# Shaping a minibinder against Acinetobacter FtsK

A phenylalanine on a loop is the landmark of this site. Together with a tryptophan and two leucines from a nearby helix, it forms a hydrophobic patch with acidic residues around it. The target is the DNA translocase FtsK from Acinetobacter, possibly just one domain of it, and our binder is a helical protein of 77 residues. Every structure and binding outcome here is a prediction, with no affinity measurement behind it.

Target sequence: MDISEEDYQKAIAVVRKCLSGSVSNLQRKLYWGYGRAASAIDRMQDEFIVSPMSASGRRDVYPEETHELWKELQAAKAQAVPEGYQLVKKPRPLVGNNNVDFSQAPEWAKFWLKDGYSKRCLWTNKRPKIDVDIGCFVFPYNYQALEAPDFGFDGDWSKSLTSRKAMIEAQEQKG

Starting binder: PTRAEFVAVMRSLIRTYAHDTISGADLEARIMATERGLEAAMAATPDRGSRDWYGFSGDRELIYMLRKLVRRARARE

This is the structural model for those sequences.
Amino acid sequence: MDISEEDYQKAIAVVRKCLSGSVSNLQRKLYWGYGRAASAIDRMQDEFIVSPMSASGRRDVYPEETHELWKELQAAKAQAVPEGYQLVKKPRPLVGNNNVDFSQAPEWAKFWLKDGYSKRCLWTNKRPKIDVDIGCFVFPYNYQALEAPDFGFDGDWSKSLTSRKAMIEAQEQKG
Amino acid sequence: PTRAEFVAVMRSLIRTYAHDTISGADLEARIMATERGLEAAMAATPDRGSRDWYGFSGDRELIYMLRKLVRRARARE
Repeated sequence: MDISEEDYQKAIAVVRKCLSGSVSNLQRKLYWGYGRAASAIDRMQDEFIVSPMSASGRRDVYPEETHELWKELQAAKAQAVPEGYQLVKKPRPLVGNNNVDFSQAPEWAKFWLKDGYSKRCLWTNKRPKIDVDIGCFVFPYNYQALEAPDFGFDGDWSKSLTSRKAMIEAQEQKG
Repeated sequence: PTRAEFVAVMRSLIRTYAHDTISGADLEARIMATERGLEAAMAATPDRGSRDWYGFSGDRELIYMLRKLVRRARARE
């Protein structure tokens, strides 16, 4: 049984106030039928608000930080870009620098970037990841790189990554 | 280590996973070390009905989830 978000938030408030993952307590406090209350508790288990049912039939209520960590993990999972899950994060083309001219690049170059640590602009054959603690791009094993012109880039290094494929696609769409 | 310290470590691991800033093998090793630390913290918490125990227990379930994601990503490589 699906429940409204408003009803779900009411159920969470009761569970946390009472420190009880009991379906019957939720029914009593909110005047709900079993189906709605059980559905709310099942969703709370999925979201790390209440524990799974123990062998004795009890559920406990996790600290709020546990639910917050779960939310952070879901956001990270979406950002890590599992296959077929680009719908939320993607249609944004990898064009950090509109002025990049890939005709100046080696044939093997697929990306242009400006590294935040070294301040160098590079052609690369592989897509890097960002290390936010160090402030640099990190590459897979066996990548190729060559120093590149800056093409007038004055933006945030962490948003500088520019794909050859995306530049072609962006130009085809905009004419 | 305190629960607050484990929460801080968990956040760092989640960020590292999201940004893929170290090898999958290194990330998995750090995850497993944290998992062992959480298991030790649970064992050192004698009241299995206490808020501290449930906090560590929840963190352990989340680290299991993160490990599964990392192992799945590694299998695709």

The binder meets the site with two helices. Its helix 1 runs along the target helix that carries Leu69, Glu72, Leu73 and Ala76, while its helix 3 covers target Phe48 and reaches the loop from Asp60 to Pro63. Each new design is made from the best design so far and compared with it.

## 1. Histidine in place of Leu62

With histidine in place of Leu62 on binder helix 3, predicted binding is greatly reduced. The leucine nestles against target Phe48, Thr66, Leu69 and Trp70. The histidine design cannot be placed reliably on the target, so we have no new contacts to inspect, but a polar ring is probably a poor match for such oily surroundings. We keep the leucine.

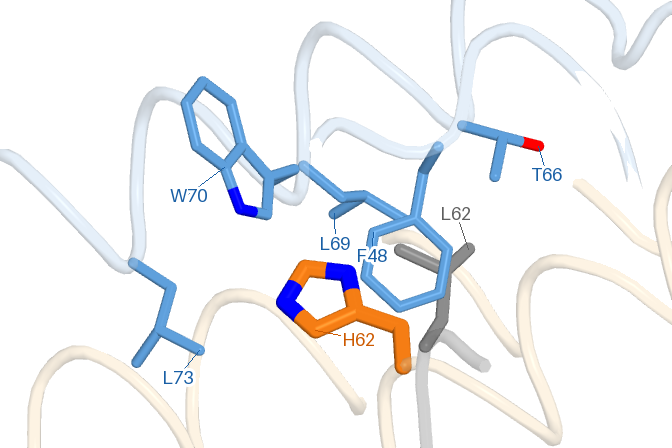
Histidine (orange) in place of binder Leu62 (gray), with target Phe48, Thr66, Leu69, Trp70 and Leu73 in blue. The close-ups each come from a single predicted structure, whose polar contacts are dashed; the text follows the consensus of the predictions, so the two can differ.

## 2. Glutamate in place of Tyr17

On binder helix 1, glutamate in place of Tyr17 is computed to be strongly unfavorable. The tyrosine lies over target Ala76 and Ala80, whose small side chains leave room for a broad ring. With glutamate, no dependable binding arrangement emerges. A likely reason is that alanines offer a carboxylate nothing in return for the water it must shed. Tyr17 stays.

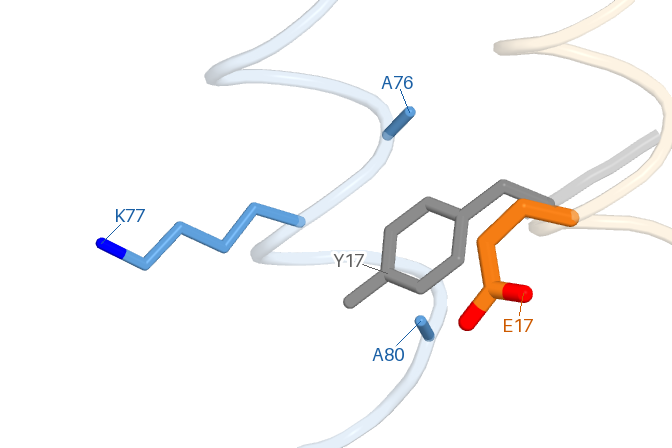
Glutamate in place of binder Tyr17, laid onto the earlier design's pose beside target Ala76, Lys77 and Ala80.

## 3. Proline in place of Glu61

Put proline in place of Glu61, on binder helix 3, and predicted binding is improved. Both residues rest against target Phe48, but proline's nonpolar ring plausibly suits an aromatic neighbor better than a charged side chain does.

The binder also moves. Its Arg51 gains a hydrogen bond to the backbone of target Tyr62, while its Arg3 lets go of target Pro63 and Thr66, and its Leu62 also leaves Thr66. The benefit may therefore not be purely local. We carry Pro61 forward.

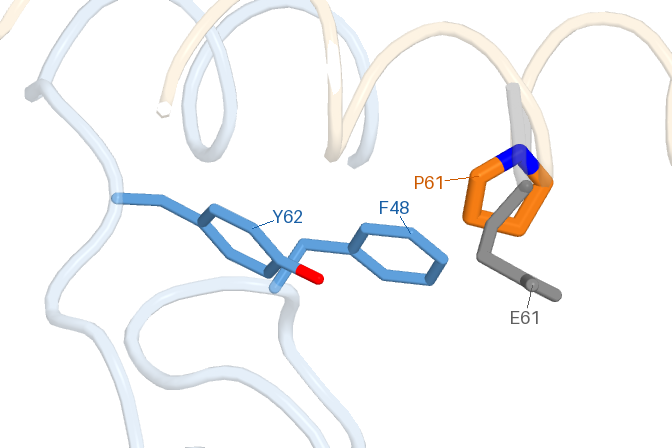
Proline in place of binder Glu61, with target Phe48 and Tyr62.

## 4. Proline in place of Asp20

Proline in place of Asp20 leaves predicted binding essentially unchanged. This position sits in the binder loop after helix 1, where the aspartate only grazes target Gln86 and the proline finds no lasting partner. Although the binder shifts, there seems to be little here to lose. The edit is set aside.

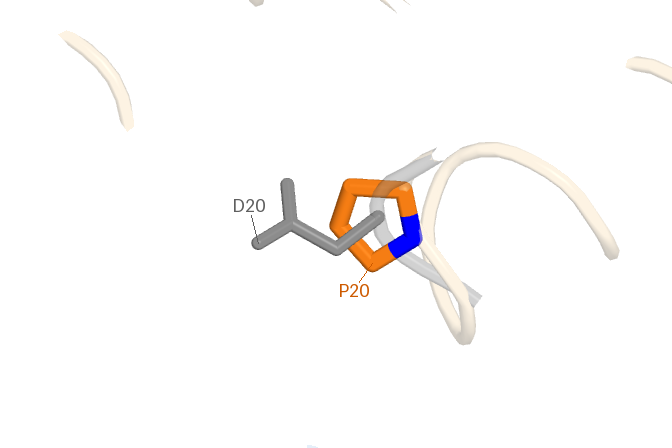
Proline in place of binder Asp20, with the old binder laid onto the new pose and no target residue near enough to draw.

## 5. Isoleucine in place of Tyr54

Isoleucine in place of Tyr54, on binder helix 3, is computed to be favorable. The tyrosine touches only target Asp60, whereas the isoleucine meets both Asp60 and Tyr62. A compact, branched side chain may simply fit this target loop more closely.

As the binder resettles, its Arg3 regains the hydrogen bond to target Thr66, and its Arg51 loses the one to the Tyr62 backbone. The best design so far now has Ile54 and Pro61.

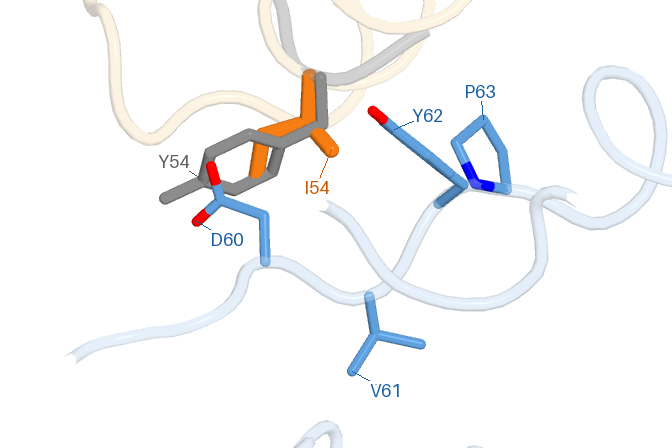
Isoleucine in place of binder Tyr54 near target Asp60, Val61, Tyr62 and Pro63, with the old binder laid onto the new pose.

## 6. Proline in place of Asp20, with Ile54 present

On this new background, proline in place of Asp20 leaves predicted binding about the same. Neither loop residue keeps a hold on the target. The binder shifts and its Arg3 loses the salt bridge to target Glu65, at no evident net cost. We stay with design 5.

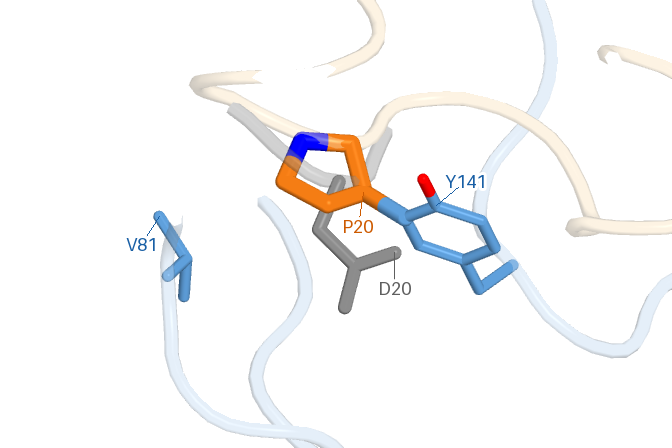
Proline in place of binder Asp20 near target Val81 and Tyr141, with the old binder laid onto the new pose.

## 7. Glutamate in place of Arg51 and tyrosine in place of Lys68

With glutamate in place of Arg51 and tyrosine in place of Lys68, both on binder helix 3, predicted binding is roughly unchanged. The arginine donates a hydrogen bond to the backbone of target Val61, while the glutamate merely brushes Pro63. Position 68 makes no sustained contact in either form.

The binder moves, and its Arg3 parts from target Glu65. These polar links look dispensable, though the effects of the two edits cannot be separated. Neither is kept.

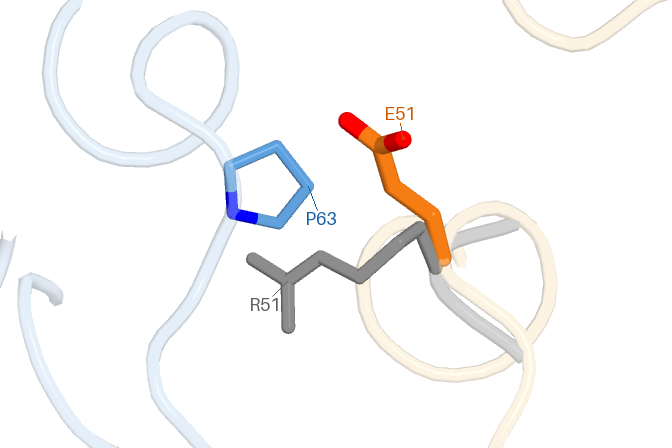
Glutamate in place of binder Arg51 near target Pro63, with the old binder laid onto the new pose.

## 8. Proline in place of Asp20 and methionine in place of Asp59

With proline in place of Asp20 and methionine in place of Asp59, predicted binding is improved. Position 20 still has no stable partner. On binder helix 3, Asp59 only skims target Thr66 and Leu69, whereas methionine settles against that leucine. In the accompanying shift, binder Arg3 trades its hydrogen bond to target Thr66 for contact with Pro63.

Replacing a charge with a flexible hydrophobic chain beside a leucine is the likelier explanation, since the proline alone makes little difference in design 6. Methionine is not tested alone, however, so the pair may act together. Both edits go forward.

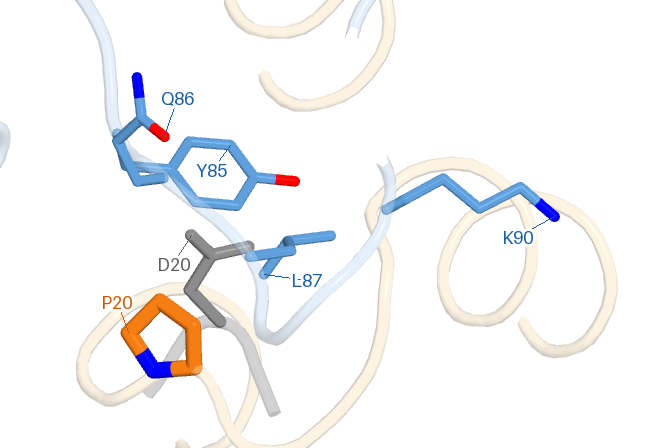
Proline in place of binder Asp20, with target Tyr85, Gln86, Leu87 and Lys90.

## 9. Isoleucine in place of Thr21

Isoleucine in place of Thr21 is computed to be about neutral. In the binder loop, threonine has no regular contact, while isoleucine reaches target Val138 and Phe139 as the pose changes. That looks like a good hydrophobic match, and the contacts do not explain why it brings no gain. Thr21 remains.

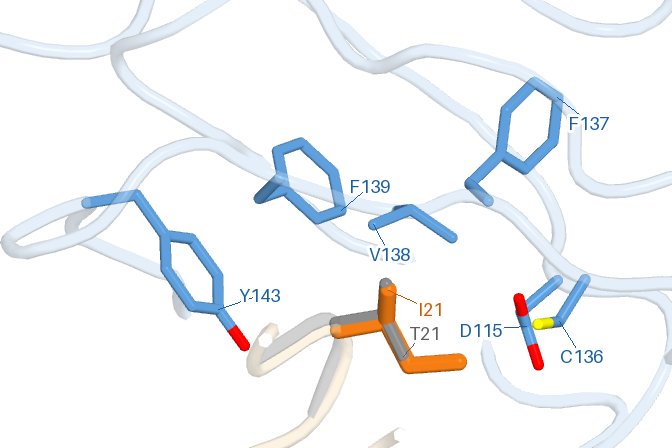
Isoleucine in place of binder Thr21 near target residues including Val138 and Phe139, with the old binder laid onto the new pose.

## 10. Tyrosine in place of Gly58

Put tyrosine in place of Gly58, on binder helix 3, and predicted binding is sharply reduced. The glycine sits just within reach of target Phe48, Tyr62 and Thr66. The tyrosine presses against target Ser51, Asp60 and Tyr62, and hydrogen-bonds to Asp60.

But look at its neighbors. The binder shifts, its Ile54 loses target Tyr62, and its Met59 loses target Leu69. The large ring probably acts as a wedge where glycine allows a close approach. We keep Gly58.

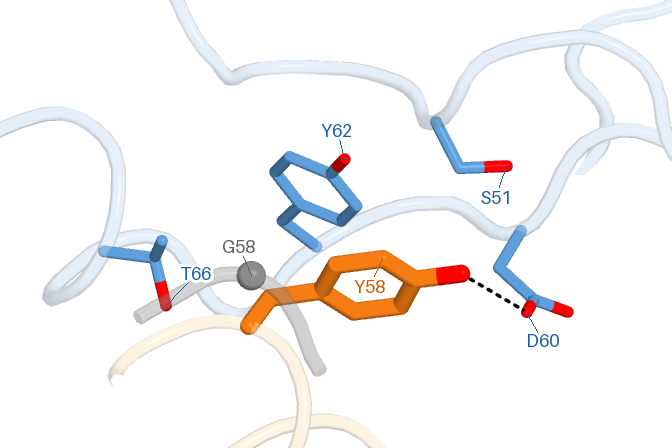
Tyrosine in place of binder Gly58, with target Ser51, Asp60, Tyr62 and Thr66.

## 11. Tryptophan in place of Leu69

Tryptophan in place of the binder's own Leu69, on helix 3, leaves predicted binding largely unchanged. The leucine leans on target Lys77, and the tryptophan spans both Lys77 and Leu73. As the pose adjusts, binder Leu62 gains contact with target Leu73 and binder Met65 loses it. The extra bulk may mostly redistribute the packing, and the edit is dropped.

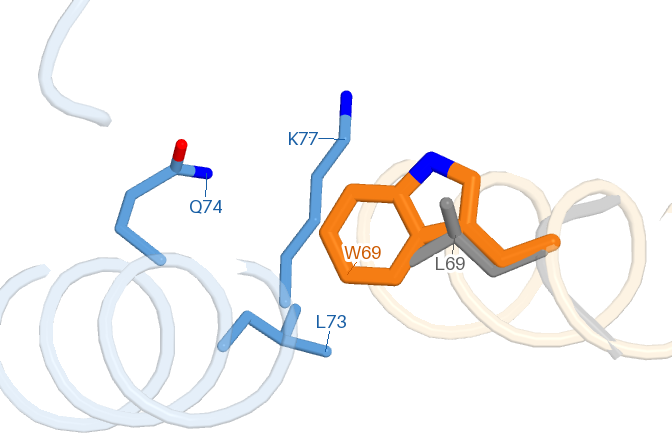
Tryptophan in place of binder Leu69 near target Leu73, Gln74 and Lys77, with the old binder laid onto the new pose.

## 12. Tryptophan in place of Ala73

Farther along binder helix 3, tryptophan in place of Ala73 has little effect on predicted binding. The alanine makes no consistent contact, and even after a shift the tryptophan only grazes target Lys129. The position seems too peripheral for this bulk to matter, and alanine stays.

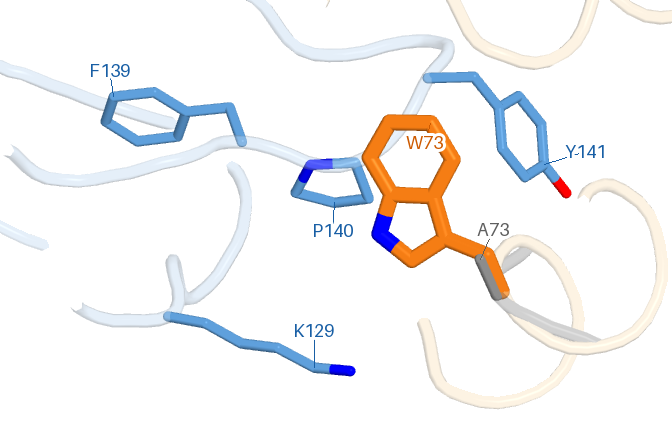
Tryptophan in place of binder Ala73 near target Lys129, Phe139, Pro140 and Tyr141, with the old binder laid onto the new pose.

## 13. Methionine in place of Ile14

With methionine in place of Ile14, on binder helix 1, predicted binding is about unchanged. Isoleucine lies against target Glu72 and Leu73. Methionine keeps both and adds target Leu69, while a shift lets binder His19 hydrogen-bond to target Gln79. The cost of ordering a more flexible chain may offset those additions. We retain Ile14.

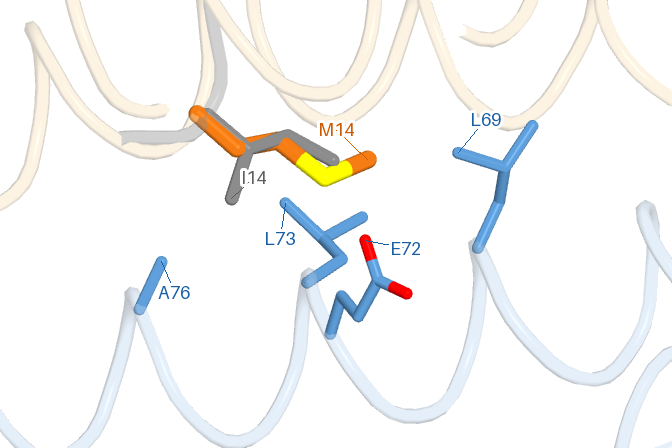
Methionine in place of binder Ile14 near target Leu69, Glu72, Leu73 and Ala76, with the old binder laid onto the new pose.

## 14. Methionine in place of Ile22

Methionine in place of Ile22 is computed to be essentially neutral. Neither side chain engages the target steadily from this binder loop, which fits the result. The edit is not kept.

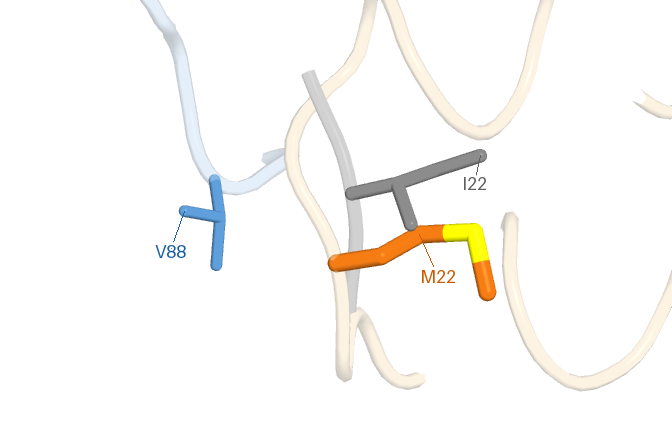
Methionine in place of binder Ile22, with target Val88.

## 15. Glutamate in place of Ile22

With glutamate in place of Ile22, predicted binding is again much the same. Unlike isoleucine, glutamate lightly brushes target Val88. Elsewhere, the backbone of binder Tyr17 gains a hydrogen bond to target Tyr85, and binder Ala73 meets target Leu87. These outlying contacts bring no clear advantage, and Ile22 stays.

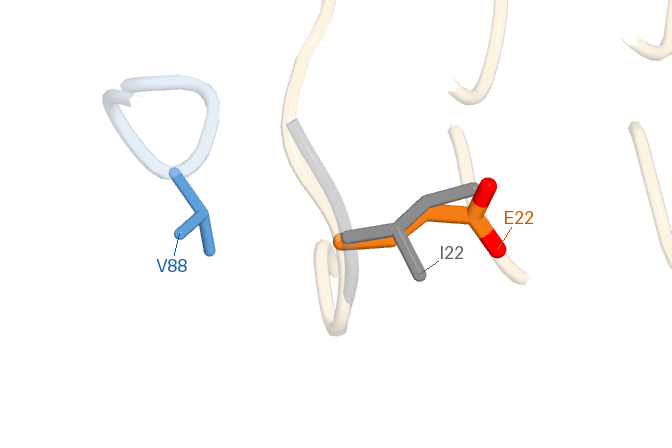
Glutamate in place of binder Ile22, with target Val88.

## 16. Serine in place of Gly37

Serine in place of Gly37 leaves predicted binding effectively unchanged. The position is on binder helix 2, where neither residue has a lasting target contact, so the added hydroxyl presumably has little to act on. Glycine remains.

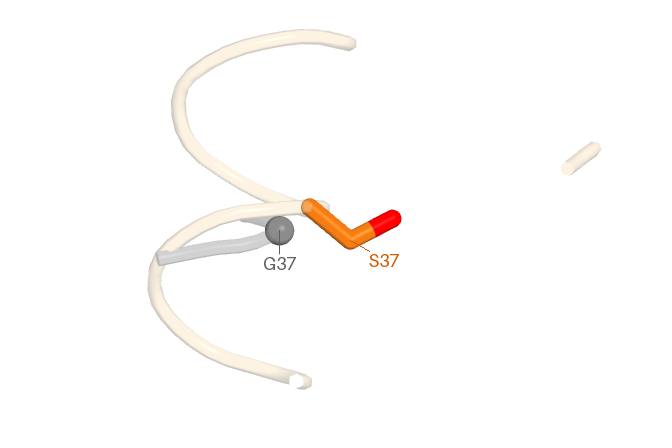
Serine in place of binder Gly37, with no target residue near enough to draw.

## 17. Valine in place of Ile22

Valine in place of Ile22 is computed to be about neutral. Like isoleucine, it forms no persistent contact with the target. Longer, shorter and charged side chains all fare alike here, suggesting that this loop position contributes little. The edit is left out.

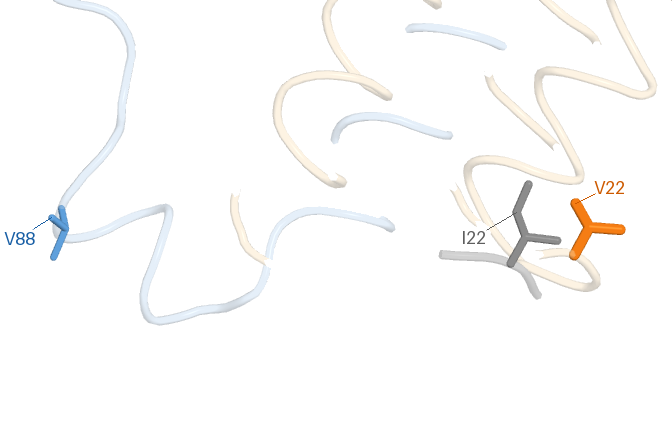
Valine in place of binder Ile22, with target Val88.

## What this target wants

The best design overall is design 8, with proline in place of Asp20, isoleucine in place of Tyr54, methionine in place of Asp59 and proline in place of Glu61. Its predicted binding is greatly improved over the start, and its interface is modelled with confidence.

Final binder: PTRAEFVAVMRSLIRTYAHPTISGADLEARIMATERGLEAAMAATPDRGSRDWIGFSGMRPLIYMLRKLVRRARARE

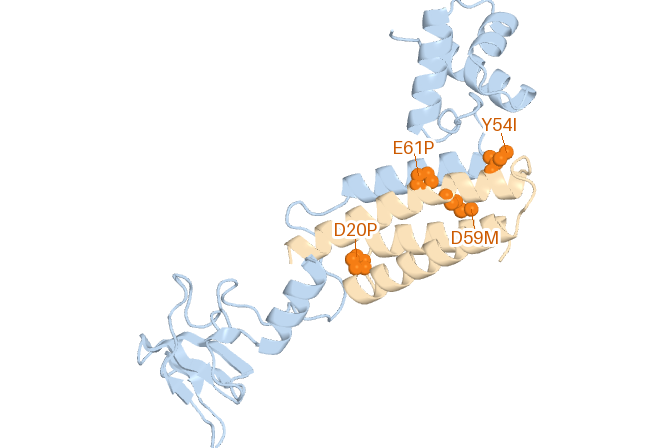
The whole final complex, with the target pale blue, the binder pale orange and the side chains that differ from the start as orange spheres.

The predictions favor a close-fitting, nonpolar face on binder helix 3. Leu62 sits at its center, against target Phe48, Leu69 and Trp70. Around it, binder Pro61 and Met65 cover target Phe48, binder Met59 meets target Leu69, and binder Met65 and Leu66 share target Leu73. At the target's Asp60 and Tyr62, a branched isoleucine at binder position 54 is preferred to tyrosine.

On binder helix 1, they favor tyrosine over glutamate at position 17, facing target Ala76, and accept isoleucine or methionine at position 14. Binder Val7 and Met10 also cover target Leu69, and binder Arg11 pairs with target Glu72, though no edit tests these three. The polar links from binder Arg3 and Arg51 appear more negotiable.

The edits tried at binder positions 21, 22, 37, 69 and 73 bring no clear predicted gain, even when they add contacts. What the predictions most disfavor is a polar ring at 62, a negative charge at 17, and a bulky side chain at 58, where glycine appears to leave the room its neighbors need to pack.